User: A phenylalanine on a strand of the bacterial endoribonuclease YbeY lies against aromatic side chains of this nanobody. What surrounds it?

Target: MIFHIVNVLISQDEDIDLKINESDLTRCTRHINKELKTFRSKNPCLTVSLRFTSVKNMKKLNFSFSGVNKETNVLSFAPDLKEKDEKDNYVGDVAICVDVLKREAKHQNKDFLDHLLHLFTHGVLHLLGYTHGSDGKASEMEALEKQVLKKLGIEDPYQIEL

Starting binder: EVQLVESGGGLVQPGGSLRLSCVGSGRTDSIYSTGWYRQAPGQEPEFLARIGYFGAIKYADSVKGRFTISRDLAKSTVYLQMDYLKPEDTAVYYCNARLVRNRDEAWGQGTQVTVSS

A model of the two together, with the target as the first chain:
Amino acid sequence: MIFHIVNVLISQDEDIDLKINESDLTRCTRHINKELKTFRSKNPCLTVSLRFTSVKNMKKLNFSFSGVNKETNVLSFAPDLKEKDEKDNYVGDVAICVDVLKREAKHQNKDFLDHLLHLFTHGVLHLLGYTHGSDGKASEMEALEKQVLKKLGIEDPYQIEL
Amino acid sequence: EVQLVESGGGLVQPGGSLRLSCVGSGRTDSIYSTGWYRQAPGQEPEFLARIGYFGAIKYADSVKGRFTISRDLAKSTVYLQMDYLKPEDTAVYYCNARLVRNRDEAWGQGTQVTVSS
Repeated sequence: MIFHIVNVLISQDEDIDLKINESDLTRCTRHINKELKTFRSKNPCLTVSLRFTSVKNMKKLNFSFSGVNKETNVLSFAPDLKEKDEKDNYVGDVAICVDVLKREAKHQNKDFLDHLLHLFTHGVLHLLGYTHGSDGKASEMEALEKQVLKKLGIEDPYQIEL
Repeated sequence: EVQLVESGGGLVQPGGSLRLSCVGSGRTDSIYSTGWYRQAPGQEPEFLARIGYFGAIKYADSVKGRFTISRDLAKSTVYLQMDYLKPEDTAVYYCNARLVRNRDEAWGQGTQVTVSS
């Protein structure tokens, strides 16, 4: 039986000392894979890099790739998956700014890990071709995020947008 | 515009080693990831290894443990260290850059590796 898998390679900037339980990320990727099966007839096996970084480095990244000299919570770097070698399935990177993550969790009264898993799920879906800018695709992306987070026991992050 | 130039190929005996280099020039700031492929005559191209923007690495199962990808960002160069070479490793080796936007790719012209006694 062929499974749809998102493999995650984790790294941090030298000045970041974030302790992450890998089992939480593994649970998250398992649920992403289950929801992708629901929304897609077949998905390739994918490898994604997850990088935890600082405000300073996130500003540099965002400027380099988007021309915006401002930090953001999560940034995804990927080509679209339309044409990929089945064996060359390293498809992109997700960068999460640790200080923005902490600030947002505090301001939104969210558990730190819950917010981290939301941002990670968001970044992965963006790598897979979902976007916020399209009405239909934004709704599909938010529905997938909601289902993944629900399986993890995390409250719907879009509740107030009824 | 990105140009890639491979070097380091040649003739080597079985069991030997070679280190390939892929030097980028032009708009190298547009390179998202760099990988290595090879193609033997009459065969489909075979993926070998890829290094991502943050340095994460993926190898094909066929070369894991024998080949090592690395890079020197200051020199805009990606390397492929090939150890314990076998006659079946004989091929033209190409480096490939995936670029931000448009999903464009850049390919080098290739470097010949021949493993023979």

Model: That is target Phe77, in a hydrophobic patch with Leu61 and Phe65 and near Asp93. Binder Tyr32, Tyr53 and Phe54 cover this area, while binder arginines reach the target's acidic loop residues. Numbering is sequential along each chain, not an antibody scheme. All structures and binding effects here are computed, and none of these binders has been made or tested.

User: Will A56P, in CDR2, let the binder engage the target more strongly?

Model: No, less strongly, by prediction. Binder Ala56 rests against target Leu9 and Tyr90, whereas the proline design cannot be placed reliably. Proline may restrict the backbone unfavorably. The start remains the running best.

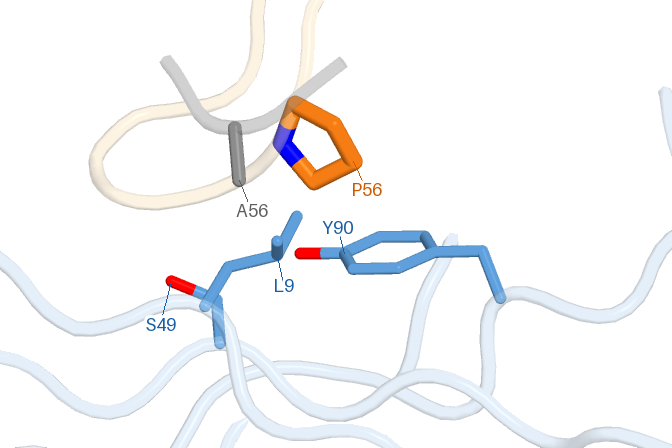
A56P is shown with the old side chain gray, the new one orange, and target Leu9, Ser49 and Tyr90 blue. Each close-up shows one of several predicted models, with close polar atoms joined by dashes; the text counts only contacts that most of the models share.

User: Is F54W, in CDR2, expected to enhance or reduce affinity?

Model: It is expected to reduce it. Binder Phe54 fits among target Arg51, Leu61, Phe77, Asp93 and Ala95. Tryptophan yields no dependable binding geometry, perhaps because its ring system is too large for that space.

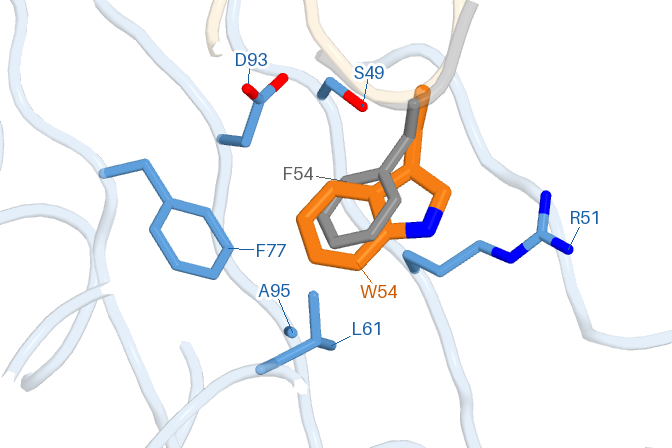
F54W is shown among target Arg51, Leu61, Phe77, Asp93 and Ala95.

User: Is K58R/R98Y neutral for binding?

Model: No, it is predicted to be beneficial, and both mutations carry forward. In CDR2, binder Arg58 trades lysine's hydrogen bond to target Asn89 for salt bridges with Glu83 and Asp88 and contact with Tyr90. In CDR3, binder Tyr98 lies against target Asp80 and Glu83, giving up arginine's bonds to Asp88 and the Tyr90 backbone. Neither mutation can be credited alone.

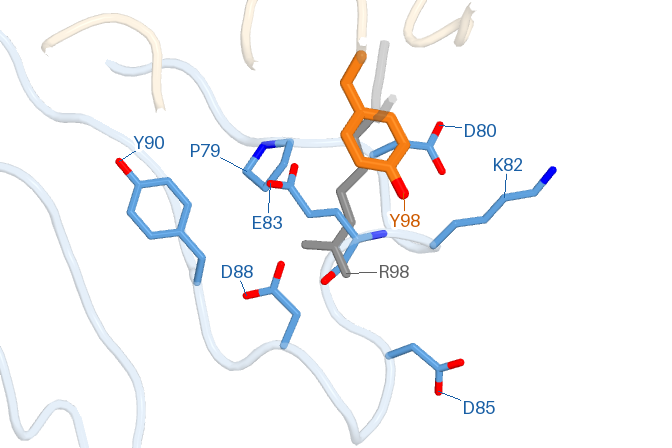
R98Y is shown near target Asp80, Glu83, Asp88 and Tyr90.

User: Is Y53L, in CDR2, better, worse or a tie?

Model: Better in the predictions, so it joins the running best. Leucine keeps tyrosine's contacts with target Leu61 and Phe65 and adds Phe77, suggesting that it fits this hydrophobic patch more closely. The backbone of binder Asp29 also gains a hydrogen bond to target Ser64.

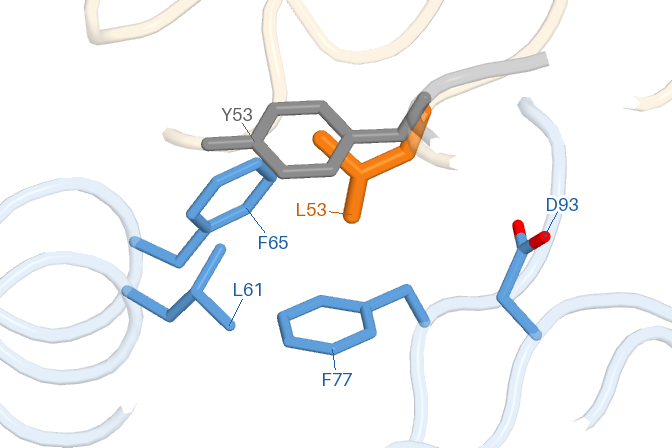
Y53L is shown beside target Leu61, Phe65 and Phe77.

User: Will L53V strengthen engagement?

Model: No, modelled binding weakens. Valine keeps target Phe65 but loses Leu61 and Phe77. It is probably too short to span the patch, and a new hydrogen bond from its backbone to target Arg51 apparently does not compensate.

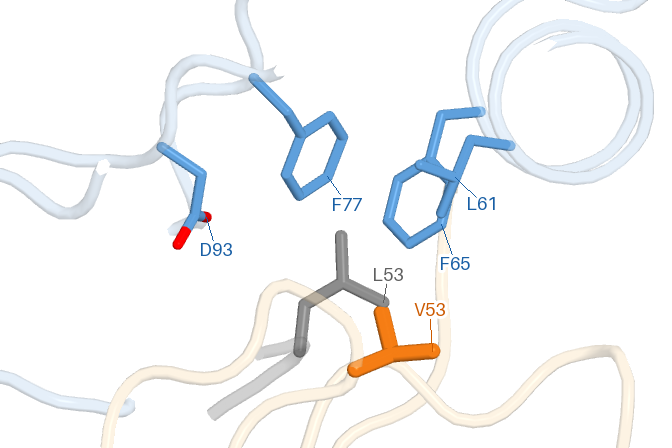
L53V is shown beside target Leu61, Phe65 and Phe77.

User: Should Y98H raise or lower affinity?

Model: It is expected to lower it. In the running best, binder Tyr98 leans on target Lys82 and Glu83. Histidine hydrogen-bonds to Glu83 but loses Lys82, so the larger ring's coverage may be worth more than that bond.

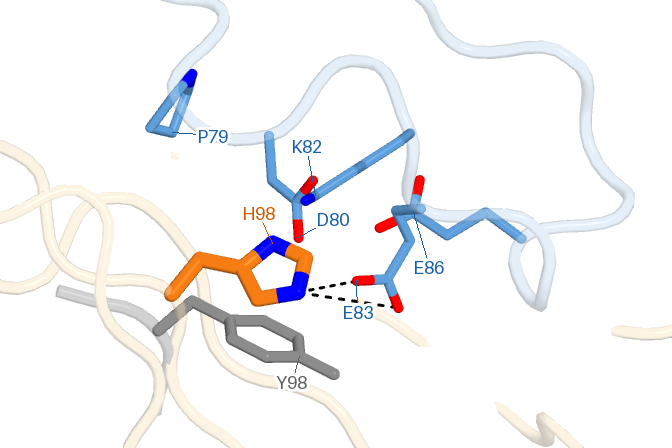
Y98H is shown near target Lys82 and Glu83.

User: Is Y32W, in CDR1, a neutral change?

Model: No, it is predicted to be severely detrimental. Binder Tyr32 hydrogen-bonds to target Asp93 and the Phe77 backbone. Tryptophan keeps the backbone bond but loses the one to Asp93, and binder Arg58 loses its salt bridges. The bulkier ring, lacking a hydroxyl, may shift the whole interface.

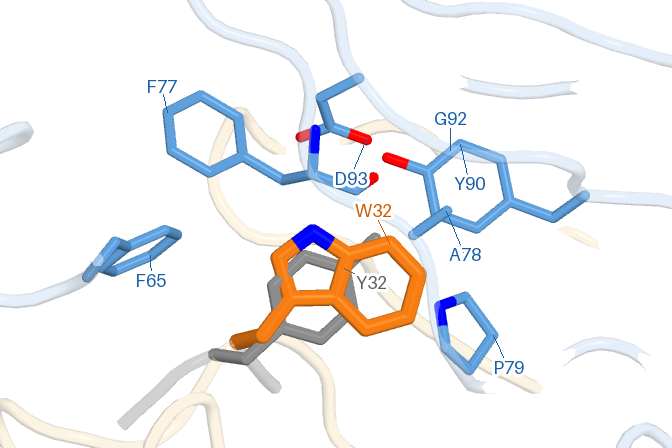
Y32W is shown among target Phe77, Pro79, Tyr90 and Asp93.

User: How would you tag G52Y, in CDR2: better, worse or tie?

Model: Better, as computed, and it is kept. Binder Gly52 has no consistent contact, while tyrosine reaches target Tyr90. The added aromatic contact plausibly outweighs the lost hydrogen bond between binder Asp29 and target Ser64.

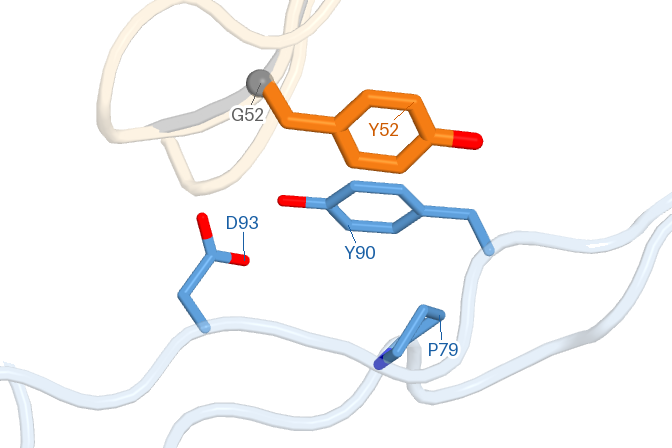
G52Y is shown near target Pro79, Tyr90 and Asp93.

User: Will R58Y/Y98G make the binder hold more tightly?

Model: No, less tightly, the predictions say. At binder position 58, a glancing contact with target Asp88 becomes one with Asn89. Binder Tyr98 now only grazes target Leu81, and glycine makes no lasting contact. Such faint contacts do not explain the decline.

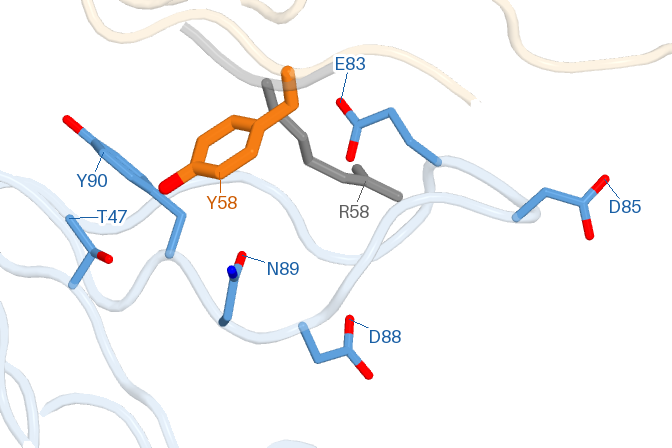
R58Y is shown near target Asp88, Asn89 and Tyr90.

User: Is R50H/R58H, in CDR2, affinity-enhancing or affinity-reducing?

Model: It is expected to be strongly reducing. Binder position 50 has no stable contact before or after, and His58 actually meets target Asp88 more fully than arginine does, so contacts offer little explanation. Losing positive charge near an acidic stretch of the target is a possible cause.

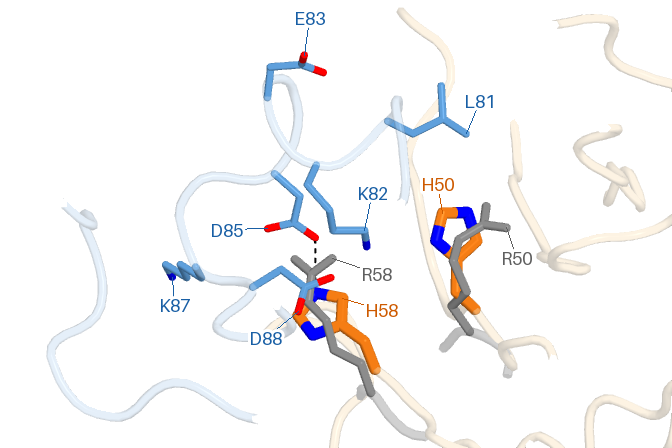
R50H/R58H is shown near target Glu83, Asp85 and Asp88.

User: Does L53F leave binding unchanged?

Model: No, it is highly detrimental in the model. Binder Leu53 here touches target Phe65 and Phe77, while phenylalanine touches Leu61 and Phe65. Binder Tyr32 also loses its hydrogen bond to the target Phe77 backbone, suggesting that the rigid ring disturbs its neighbors.

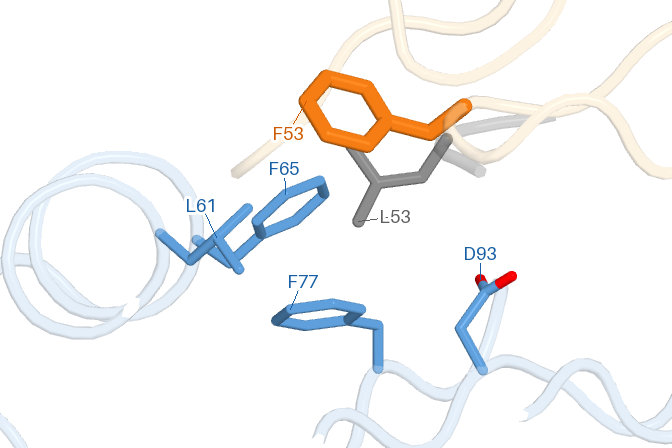
L53F is shown beside target Leu61, Phe65 and Phe77.

User: Better, worse or tie for Y32K/R103L?

Model: Worse, by prediction. Binder Lys32 reaches target Phe65 and the Ala78 backbone but lacks tyrosine's hydrogen bonds to Phe77 and Asp93. In CDR3, binder Leu103 exchanges arginine's salt bridge with target Asp80 for contact with Lys82. Either loss could be responsible.

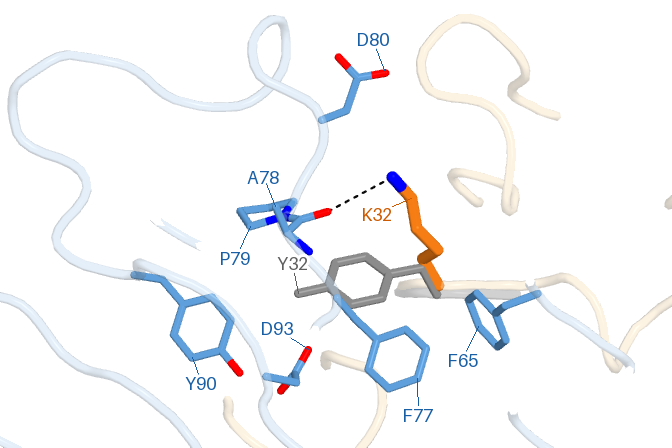
Y32K is shown among target Phe65, Phe77, Ala78 and Asp93.

User: Will L53Q give stronger engagement?

Model: No, predicted binding is far weaker. Binder Leu53 sits against target Phe65 and Phe77, while the glutamine design has no trustworthy placement. A polar amide probably suits those rings poorly.

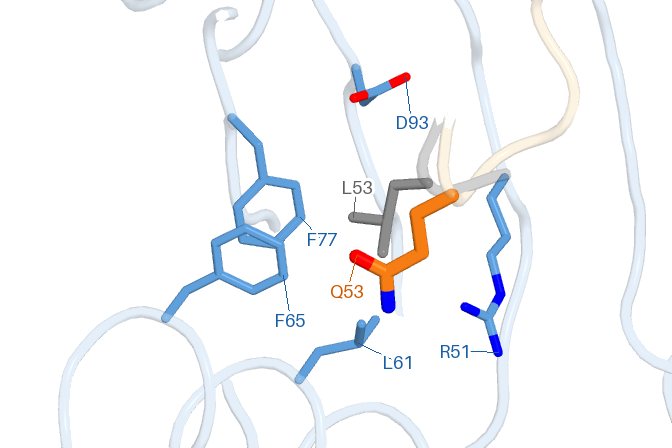
L53Q is shown beside target Leu61, Phe65 and Phe77.

User: Would F54M enhance affinity or reduce it?

Model: A large reduction is expected. Binder Phe54 still nestles among target Arg51, Leu61, Phe77, Asp93 and Ala95, and with methionine the complex becomes uncertain. Since tryptophan also fares worse, the site seems to prefer a flat ring of phenylalanine's size.

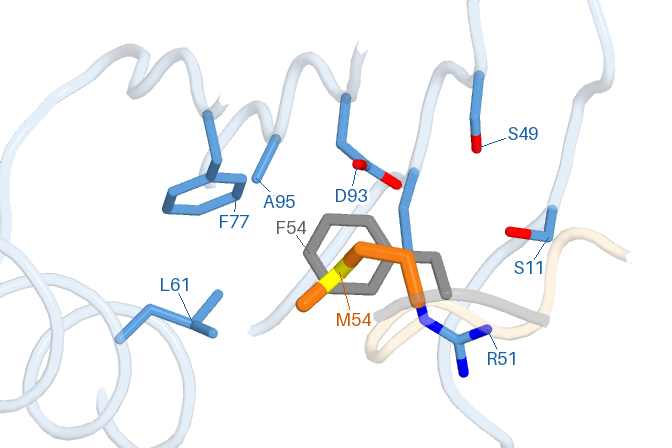
F54M is shown among target Arg51, Leu61, Phe77, Asp93 and Ala95.

User: Is A56G/V100L neutral as far as binding goes?

Model: No, it is computed to be beneficial, and both mutations enter the running best. In CDR3, binder Leu100 extends valine's contact with target Phe65 to Ser64 and Phe77. Binder Gly56 only brushes target Leu9, Ser49 and Tyr90, where alanine rests on Tyr90, and the backbone of binder Phe54 gains a hydrogen bond to target Asp93. Longer reach, a freer backbone or both may help.

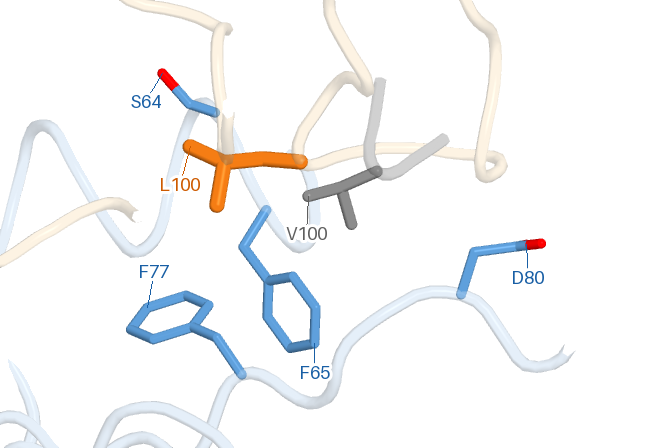
V100L is shown beside target Ser64, Phe65 and Phe77.

User: Which tag fits L99F/D104G, in CDR3: better, worse or tie?

Model: A predicted tie, so neither is kept. Binder position 99 makes no persistent contact with either side chain, and position 104 goes from none to skimming target Asp80. Both seem peripheral.

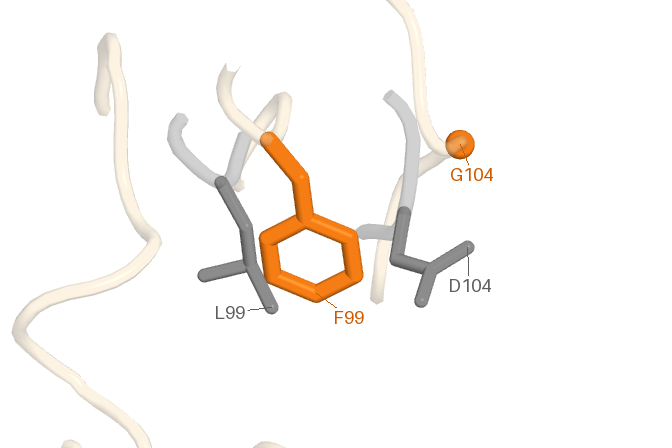
L99F/D104G is shown with no target residue close enough to draw.

User: Will E105D, in CDR3, let the binder engage more strongly?

Model: Yes, more strongly in the model, and it carries forward. Binder Glu105 scarcely reaches target Lys82, and the shorter aspartate has no regular contact. Any benefit is probably indirect: binder Arg101 gains a hydrogen bond to the target Phe63 backbone, although binder Arg58 loses contact with target Asp88.

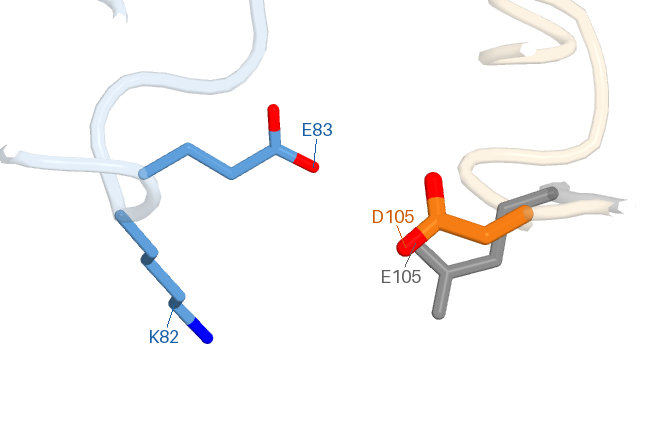
E105D is shown near target Lys82 and Glu83.

User: Is L53T expected to enhance or reduce affinity?

Model: It is expected to reduce it greatly. Leucine's contacts with target Phe65 and Phe77 give way to an unresolved binding geometry. Threonine is short like valine and polar like glutamine, and may combine their drawbacks.

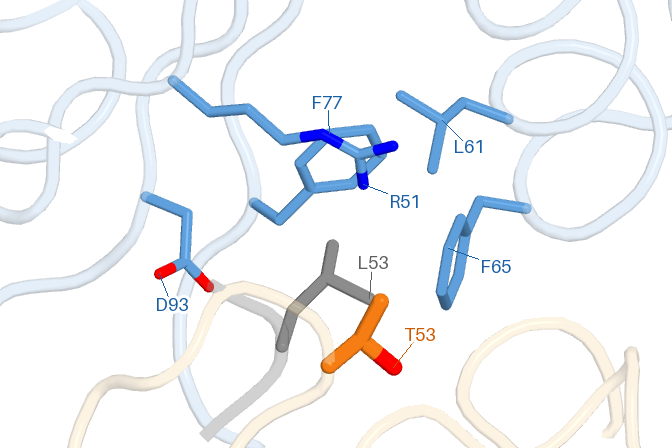
L53T is shown beside target Leu61, Phe65 and Phe77.

User: Which design is best overall?

Model: The one carrying G52Y/Y53L/A56G/K58R/R98Y/V100L/E105D. It is predicted to be far better than the start, and its interface is modelled with confidence.

Final binder: EVQLVESGGGLVQPGGSLRLSCVGSGRTDSIYSTGWYRQAPGQEPEFLARIYLFGGIRYADSVKGRFTISRDLAKSTVYLQMDYLKPEDTAVYYCNAYLLRNRDDAWGQGTQVTVSS

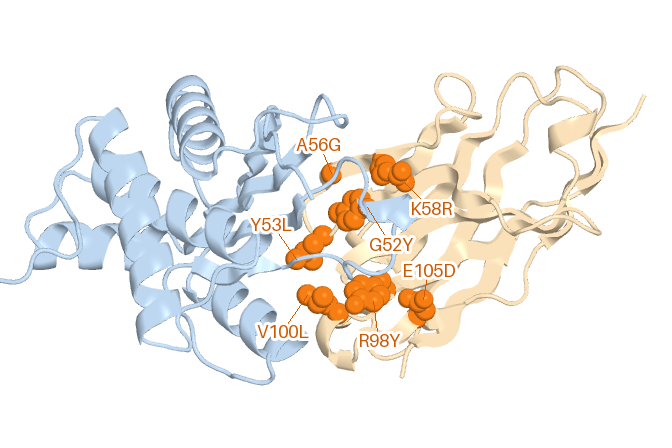
The final complex is shown with the target pale blue, the binder pale orange, and side chains that differ from the start as orange spheres.

User: What does this target want from a binder?

Model: The predictions favor closely fitted hydrophobic side chains around target Phe77. Binder Tyr32 supplies a ring and hydrogen bonds to target Asp93 and the Phe77 backbone, while binder Phe54 occupies the space by target Leu61 and Ala95. Binder Leu53 covers target Phe65 and Phe77, as does binder Leu100, though its benefit cannot be separated from that of Gly56.

Around that core, they favor binder Tyr52 against target Tyr90, tyrosine over histidine at binder position 98, and aspartate over glutamate at 105. They also favor keeping binder Arg50 and Arg58, which in the final design meet target Glu86 and Asn89, respectively.

The binder changes they disfavor are tryptophan at 32 or 54, methionine at 54, proline at 56, histidines at 50 and 58 together, and shorter, polar or aromatic replacements for Leu53.